# Fitting a minibinder to a DUF4364 domain-containing protein

A phenylalanine projects from a helix of the target, a DUF4364 domain-containing protein, with a tyrosine beside it and a lysine about one turn along. Our starting design, an 81-residue minibinder, gathers side chains from its first and third helices around that ring. Nothing here was measured at the bench: structures and binding effects alike are computational predictions.

Target sequence: MADLKTLYRLIILYMLANTKLPLSNTQITGFMLDQEYTNYFIIQKSFSDLEAADLISSEPTYSNTFYQITEEGRYTLELFQDKISDSIKHDVHEFLSANDSEIHREAEASADYYSVEGGRYEVRCRIRSGSRSILDLTLEVSTKEQAAAISRNWSSGYIDAYTGLMDLLLK

Starting binder: MTLQEQFKETFDELADMIEDEEDVADILLKKDELANLIDEIYKELGYVDGELETAREYLEFFEEELKENHPEAYEEYLRRR

Predicted starting complex, target first:
Amino acid sequence: MADLKTLYRLIILYMLANTKLPLSNTQITGFMLDQEYTNYFIIQKSFSDLEAADLISSEPTYSNTFYQITEEGRYTLELFQDKISDSIKHDVHEFLSANDSEIHREAEASADYYSVEGGRYEVRCRIRSGSRSILDLTLEVSTKEQAAAISRNWSSGYIDAYTGLMDLLLK
Amino acid sequence: MTLQEQFKETFDELADMIEDEEDVADILLKKDELANLIDEIYKELGYVDGELETAREYLEFFEEELKENHPEAYEEYLRRR
Repeated sequence: MADLKTLYRLIILYMLANTKLPLSNTQITGFMLDQEYTNYFIIQKSFSDLEAADLISSEPTYSNTFYQITEEGRYTLELFQDKISDSIKHDVHEFLSANDSEIHREAEASADYYSVEGGRYEVRCRIRSGSRSILDLTLEVSTKEQAAAISRNWSSGYIDAYTGLMDLLLK
Repeated sequence: MTLQEQFKETFDELADMIEDEEDVADILLKKDELANLIDEIYKELGYVDGELETAREYLEFFEEELKENHPEAYEEYLRRR
């Protein structure tokens, strides 16, 4: 029988199985907290348990971790998805539909920053289409606040940044 | 054992204690261990990590919730820390 631990793991698998794109720790955690299914700490342990069991795979960045379901995870979900209520399945589909644009942007655009010598910061901003790298930009800035702002704004600004570069350089 | 390994182990212990509904004062002390590890990792890395910052924010919210809902356990925690 599924207990609450098993249910939380199945919900994560269900979310990942119902989109073609990787989902971030922040996206999944935010959904489960907004639905009040459980608390932050149990959600994070559920990710760890799923990864240890090879039911999901992860790609960490400095600011987030992105997950995809594995073949073993799909098989496990098929065996046990009837333990997930129709209400929860509906909530997942509503979330994925309502956040489709953000999910695409976060899968396409990532930015991280880290300190470098001299008290300065380096921000790496990327645009990807699947495994193809479209843009890989590194910016040096003088403050943590500048680096954080660029990192936060990249997912909403990357199209304009790319377009602006092309406009300047294709003359 | 690296600080990152200690963080993961301590995080898992806290999650288990919460699920097992262990004594609230003990949970609060474990939360302090995790908060201290976050501070040590920041000192070692020299950069902001988004997942660590998120964890720090949730530890603060969690402490306030336990203080509100378990005032006697919170007072015991203050005496013990």

Each mutant is made from the best design so far, and its substitutions are carried forward only if predicted binding improves.

## I18→M/V48→L

Binder I18, in helix 1, rests on that phenylalanine, target F41, while V48, in the loop before helix 3, lies against target Y113 and K144. With I18→M/V48→L, predicted affinity decreases relative to the starting design. No reliable pose emerges, so although both replacements remain hydrophobic, I cannot say which fits badly.

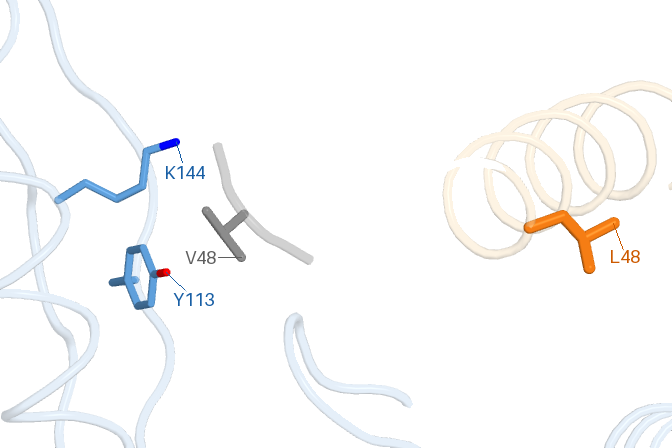
V48→L near target Y113 and K144, overlaid on the earlier pose, with the old side chain gray, the new one orange and target residues blue. These views use one predicted model apiece and draw its polar contacts as dashes; some don't hold up in repeat predictions, and the text doesn't count them.

## G50→K/E51→L

Early in binder helix 3, G50 grazes target Y62 and S63, and E51 lies against N64 while hydrogen bonding to T65, backbone included. Predicted binding by G50→K/E51→L trails that of the starting design. Its placement is uncertain. A leucine side chain cannot make glutamate's hydrogen bonds, which is a plausible cost, but the lysine may contribute too.

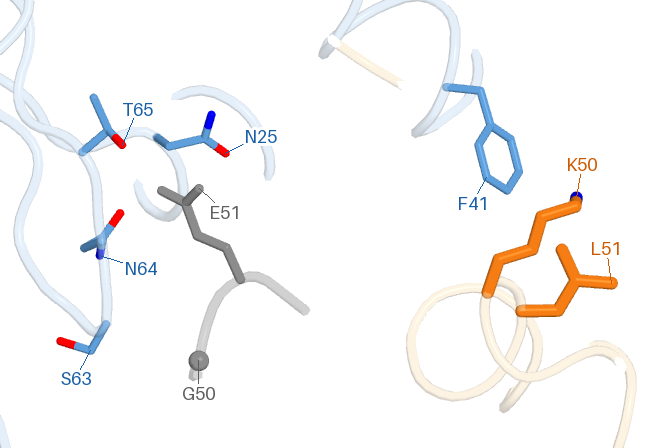
G50→K/E51→L overlaid on the earlier pose, with target N25, F41, S63, N64 and T65.

## D49→F

The D49→F mutant replaces a binder loop aspartate that only brushes target Y62. It is predicted to be a weaker binder than the starting design. There is no dependable pose to explain why, though the loop may need a small polar residue to hold its shape.

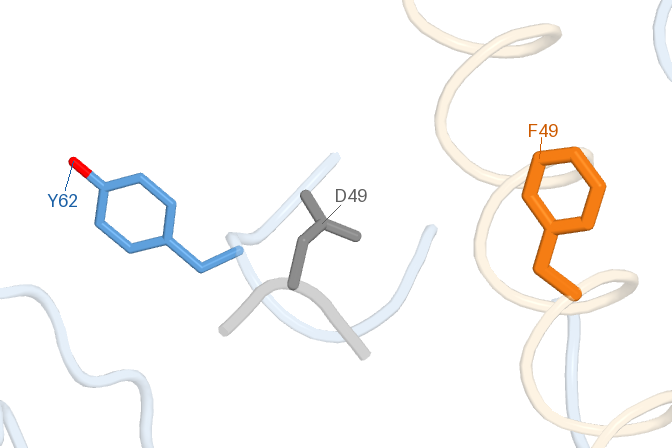
D49→F overlaid on the earlier pose, beside target Y62.

## A55→F

Binder A55, in helix 3, offers just a methyl group to target Y40. As I read the prediction, A55→F is a gain for binding, and it is carried forward.

The new ring reaches both Y40 and F41, suggesting that alanine left this surface underused. Contacts shift elsewhere too. Binder F11 trades target Y40 for K45, D12 forms a salt bridge with K45, and E51 reaches S63, while L14 and A15 come away from F41.

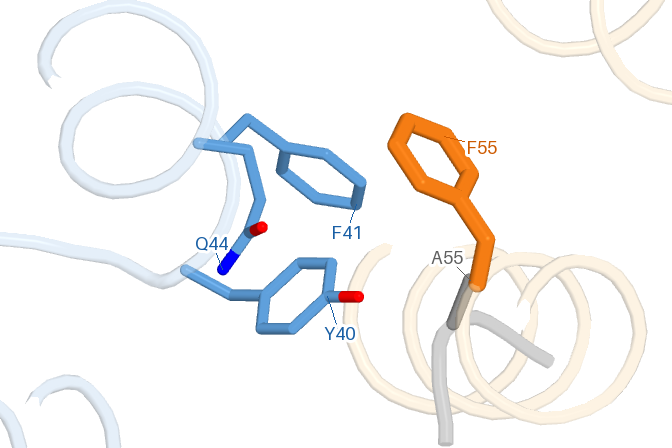
A55→F with target Y40, F41 and Q44.

## G46→H/Y58→I

Binder G46, in the loop, skims target E117, and Y58, in helix 3, spreads over target L33, Y40 and F41. With G46→H/Y58→I, computed affinity falls relative to the best design so far. The complex cannot be modelled with confidence. Isoleucine may cover that patch less well than a flat ring, but losing a flexible loop glycine could also matter.

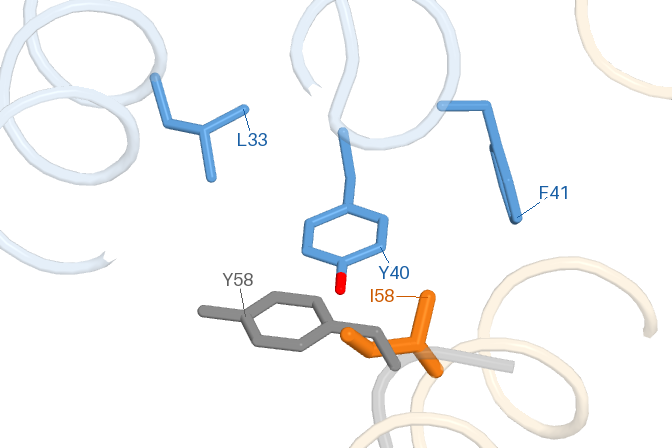
Y58→I with target L33, Y40 and F41.

## F11→N

Binder F11, in helix 1, lies against target F41, Q44 and K45. Modelled binding by F11→N surpasses that of the best design so far, so N11 joins F55.

The asparagine still touches F41 and now hydrogen bonds to its backbone. Binder L14 and A15 return to F41, and A15 also reaches target I42. I suspect the smaller, polar side chain lets helix 1 settle better. That apparently outweighs losing the hydrogen bond from binder K8 to target S48, the D12 salt bridge to K45, and the contact of binder E51 with S63.

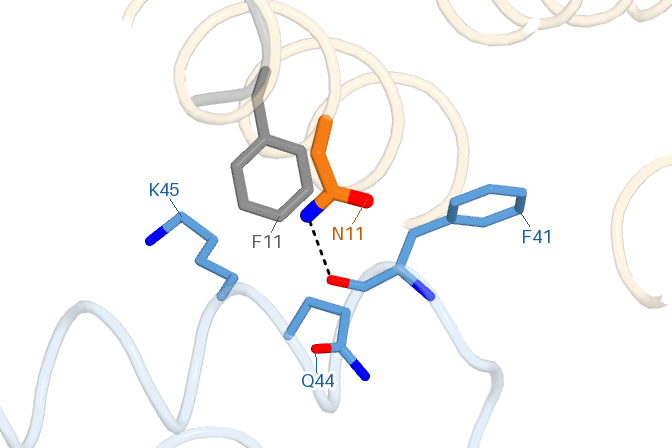
F11→N with target F41, Q44 and K45.

## N11→F/Y58→L

The N11→F/Y58→L mutant alters the binder asparagine bonded to the backbone of target F41, along with the tyrosine covering L33, Y40 and F41. It is predicted to bind far more weakly than the best design so far. No trustworthy pose is available. Undoing the previous substitution probably accounts for some of the loss, and removing the ring at 58 may add to it.

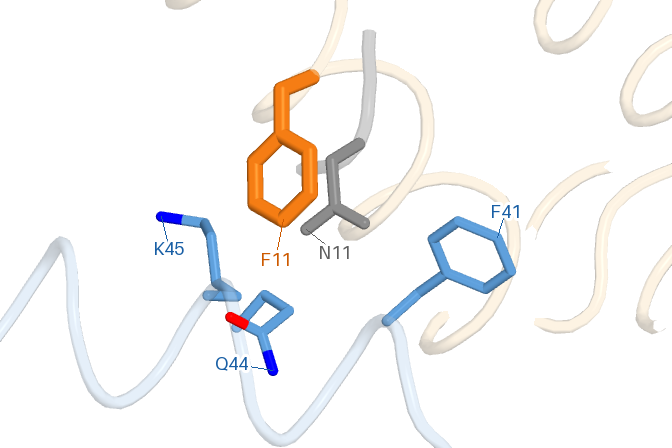
N11→F with target F41, Q44 and K45.

## D12→S/E19→M

In binder helix 1, D12 leans on target K45 and E19 on target K5 and I42, neither making a salt bridge at this point. To my eye, D12→S/E19→M is a large predicted gain for binding, and both substitutions are kept.

S12 hydrogen bonds to K45, while M19 keeps glutamate's neighbours with a side chain that should better suit I42 and the hydrocarbon stem of K5. Binder D16 gains a salt bridge to K45, G50 a backbone-to-backbone hydrogen bond with target Y62, and T54 a contact with Y40, although binder N11, A15 and L34 lose their packing against F41. Removing poorly paired charges from the interface may be the benefit, but I cannot divide the credit.

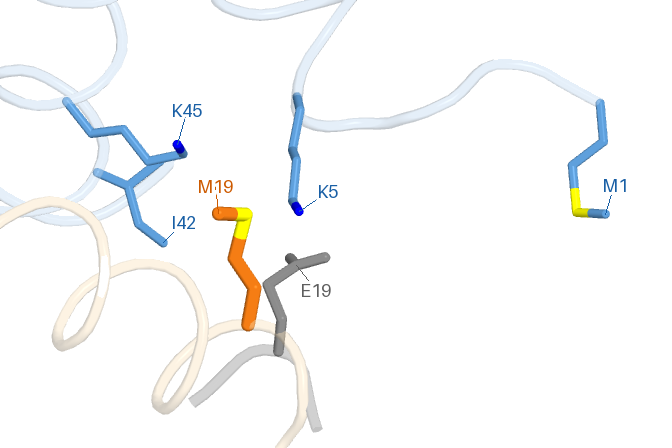
E19→M with target M1, K5, I42 and K45.

## E51→P

Binder E51 still sits against target N64 and hydrogen bonds to T65. With E51→P, expected affinity drops sharply relative to the best design so far.

Proline touches S63 and N64 but makes no bond to T65. Binder G50 also loses its bond to target Y62, F55 leaves Q44 and Y58 leaves L33, while N11, A15 and L34 regain packing on F41. Proline probably both removes a polar anchor and changes how helix 3 is seated.

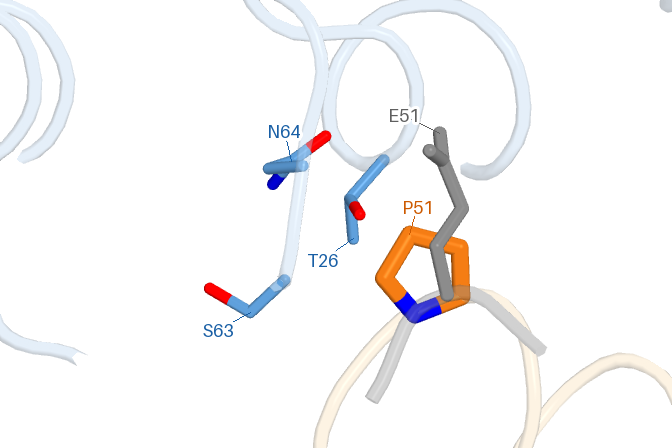
E51→P with target T26, S63 and N64, the earlier binder overlaid on the new pose.

## S12→Y/V48→T

Binder S12 hydrogen bonds to target K45, while V48 now makes only glancing contact with target Y114 and S115. Predicted binding by S12→Y/V48→T falls short of the best design so far.

The tyrosine lies along K45 and S48 and hydrogen bonds to the target's D49, but the bond to K45 is gone, and binder T48 finds no lasting partner. Either change could be responsible; reaching more target residues need not make a better interface.

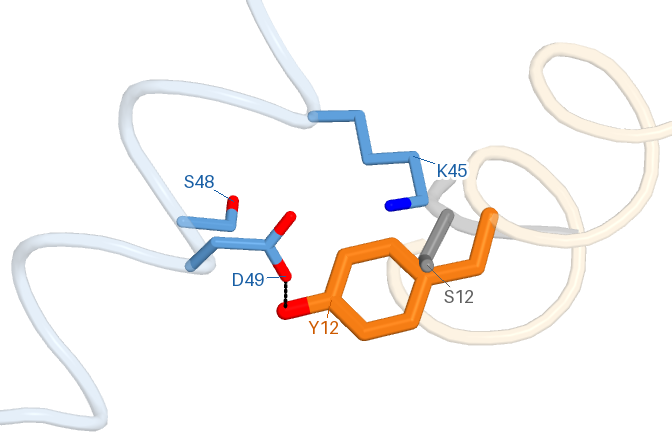
S12→Y with target K45, S48 and D49.

## G50→Q

The G50→Q mutant adds a side chain where the binder backbone hydrogen bonds to that of target Y62. It is computed to be neither stronger nor weaker than the best design so far, so glycine stays.

That bond disappears, as does the contact of binder Y58 with F41, but Q50 meets target S63 and the backbone of binder G46 bonds to S115. The gains and losses seem to cancel.

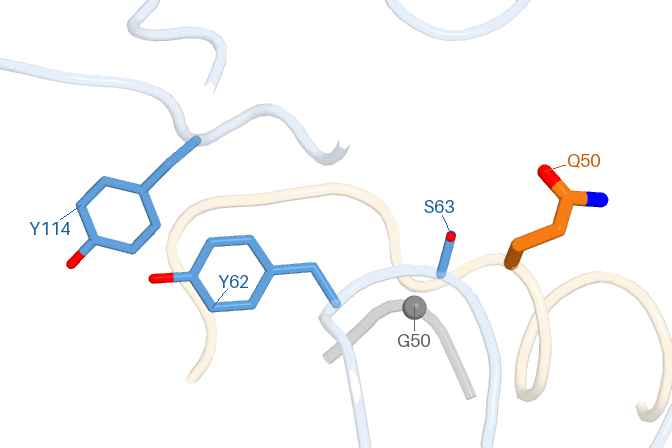
G50→Q with target Y62, S63 and Y114.

## Y42→W

Binder Y42, in helix 2, has no consistent contact with the target. I read Y42→W as a non-event for predicted binding, and it is not kept. Tryptophan does not engage the target steadily either, which is presumably why the larger ring matters so little.

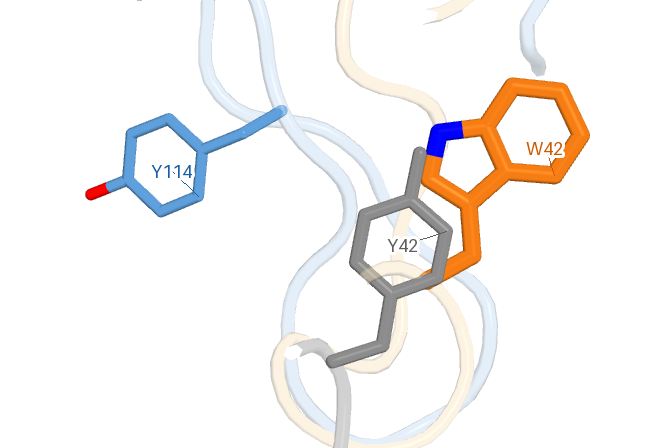
Y42→W with target Y114.

## D49→E/E53→D

Binder D49 lightly touches target Y62, and binder E53 has no regular partner across the interface. With D49→E/E53→D, modelled affinity falls far below that of the best design so far.

The contacts do not explain this, since E49 still grazes Y62 and D53 remains unengaged. The cost may lie within the binder, as aspartate is a poorer helix former than glutamate and the loop may be sensitive to side-chain length.

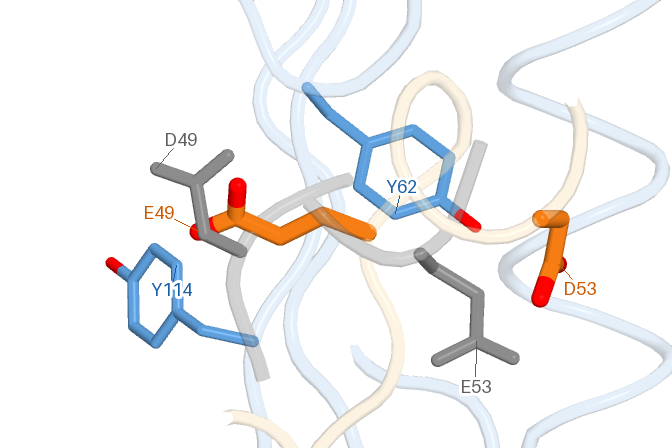
D49→E/E53→D with target Y62 and Y114.

## D16→P/D49→L

Binder D16 forms salt bridges with target K5 and K45, whereas binder D49 sits at the fringe of Y62. Computed binding by D16→P/D49→L lags far behind that of the best design so far. No convincing pose is found. Proline removes the charge and probably distorts helix 1, though the leucine may share the blame.

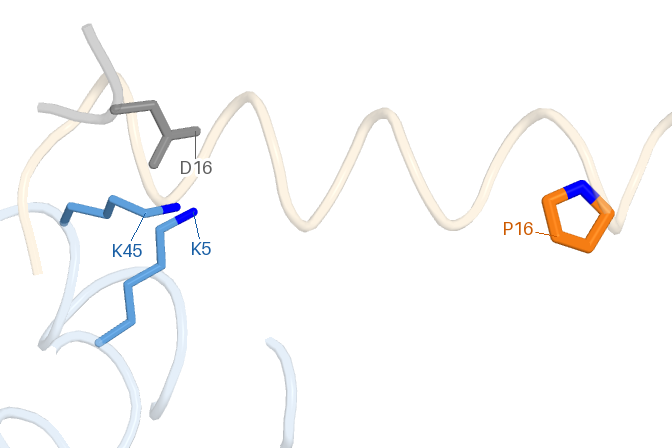
D16→P overlaid on the earlier pose, with target K5 and K45.

## E13→K/F55→T

The E13→K/F55→T mutant changes binder E13, which has no stable target contact, and the ring lying on target Y40, F41 and Q44. It is predicted to bind about as strongly as the best design so far, and neither substitution is kept.

T55 rests against Y40 and hydrogen bonds to it. Binder A15 and L34 pick up F41 as Y58 lets go. Position 55 may simply need to engage Y40 more fully than alanine does, by ring or by hydroxyl, although K13 could be masking a cost.

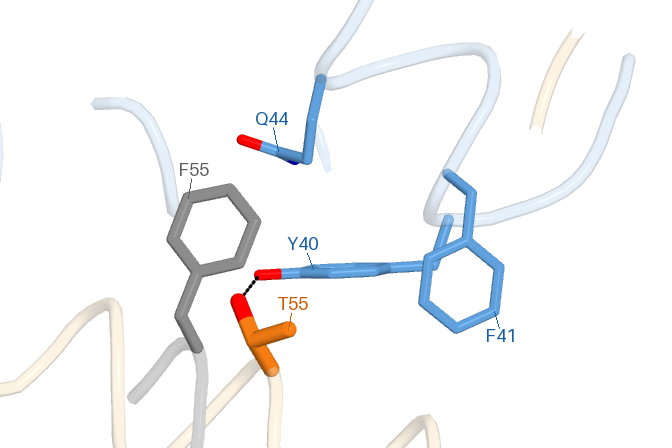
F55→T with target Y40, F41 and Q44.

## Y58→H

Binder Y58 covers target L33, Y40 and F41. The way I see it, Y58→H makes no real difference to predicted binding, and tyrosine stays. Histidine gives up L33 but holds Y40 and F41, suggesting that a ring against the aromatic pair is what counts here.

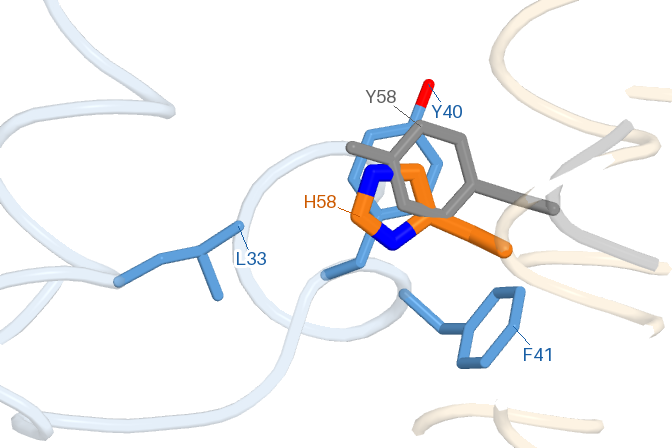
Y58→H with target L33, Y40 and F41.

## K8→L/Y58→H

Binder K8 only skirts the target's S48 and E51, and Y58 again starts on L33, Y40 and F41. With K8→L/Y58→H, expected affinity roughly matches that of the best design so far, which is retained.

L8 brushes S48, H58 keeps Y40 and F41, and binder Y47 slips off target Y62. Position 8 seems too peripheral in this design for its charge to matter much.

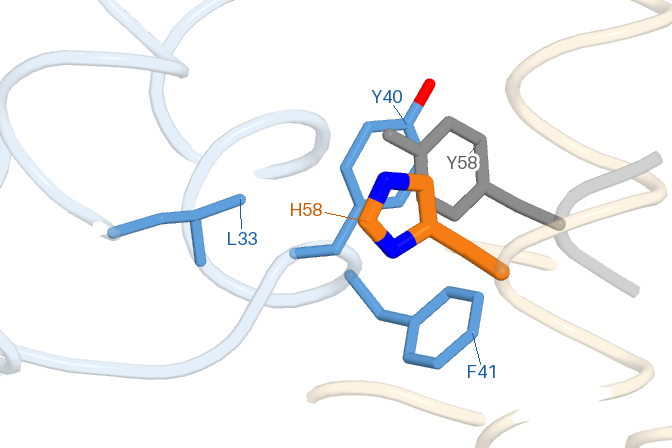
Y58→H in the double mutant, with target L33, Y40 and F41.

## What this target wants from a binder

The best design overall carries F11→N/D12→S/E19→M/A55→F. It is predicted to bind far better than the starting design, with a confidently modelled interface.

Final binder: MTLQEQFKETNSELADMIMDEEDVADILLKKDELANLIDEIYKELGYVDGELETFREYLEFFEEELKENHPEAYEEYLRRR

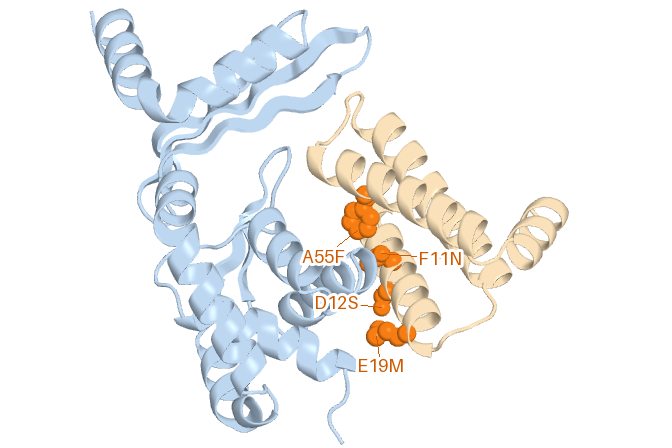
The whole final complex, with the target pale blue, the binder pale orange and side chains that differ from the start as orange spheres.

The predictions favor a largely hydrophobic cradle around target Y40 and F41. Binder L14, I18, L59 and F62 meet F41, T54 meets Y40, and F55 and Y58 span both. Position 55 does better with phenylalanine than alanine, and a hydrogen-bonding threonine may also serve. Position 58 accepts tyrosine or histidine; both mutants with an aliphatic residue there fare worse, though each carries another substitution.

Along helix 1, the models prefer a small polar residue to a bulky ring at 11, where asparagine bonds to the F41 backbone. They favor serine at 12 together with methionine at 19, facing target K45 and the K5 and I42 patch respectively, while an acid at 16 bridges the lysines. In helix 3, they favor glutamate at 51 for its hydrogen bond to target T65.

The same predictions argue against proline at 51, and probably at 16. I would also leave binder D49 alone: it hardly meets the target, yet every mutant that changes it is predicted to bind more weakly, even the one that preserves its charge.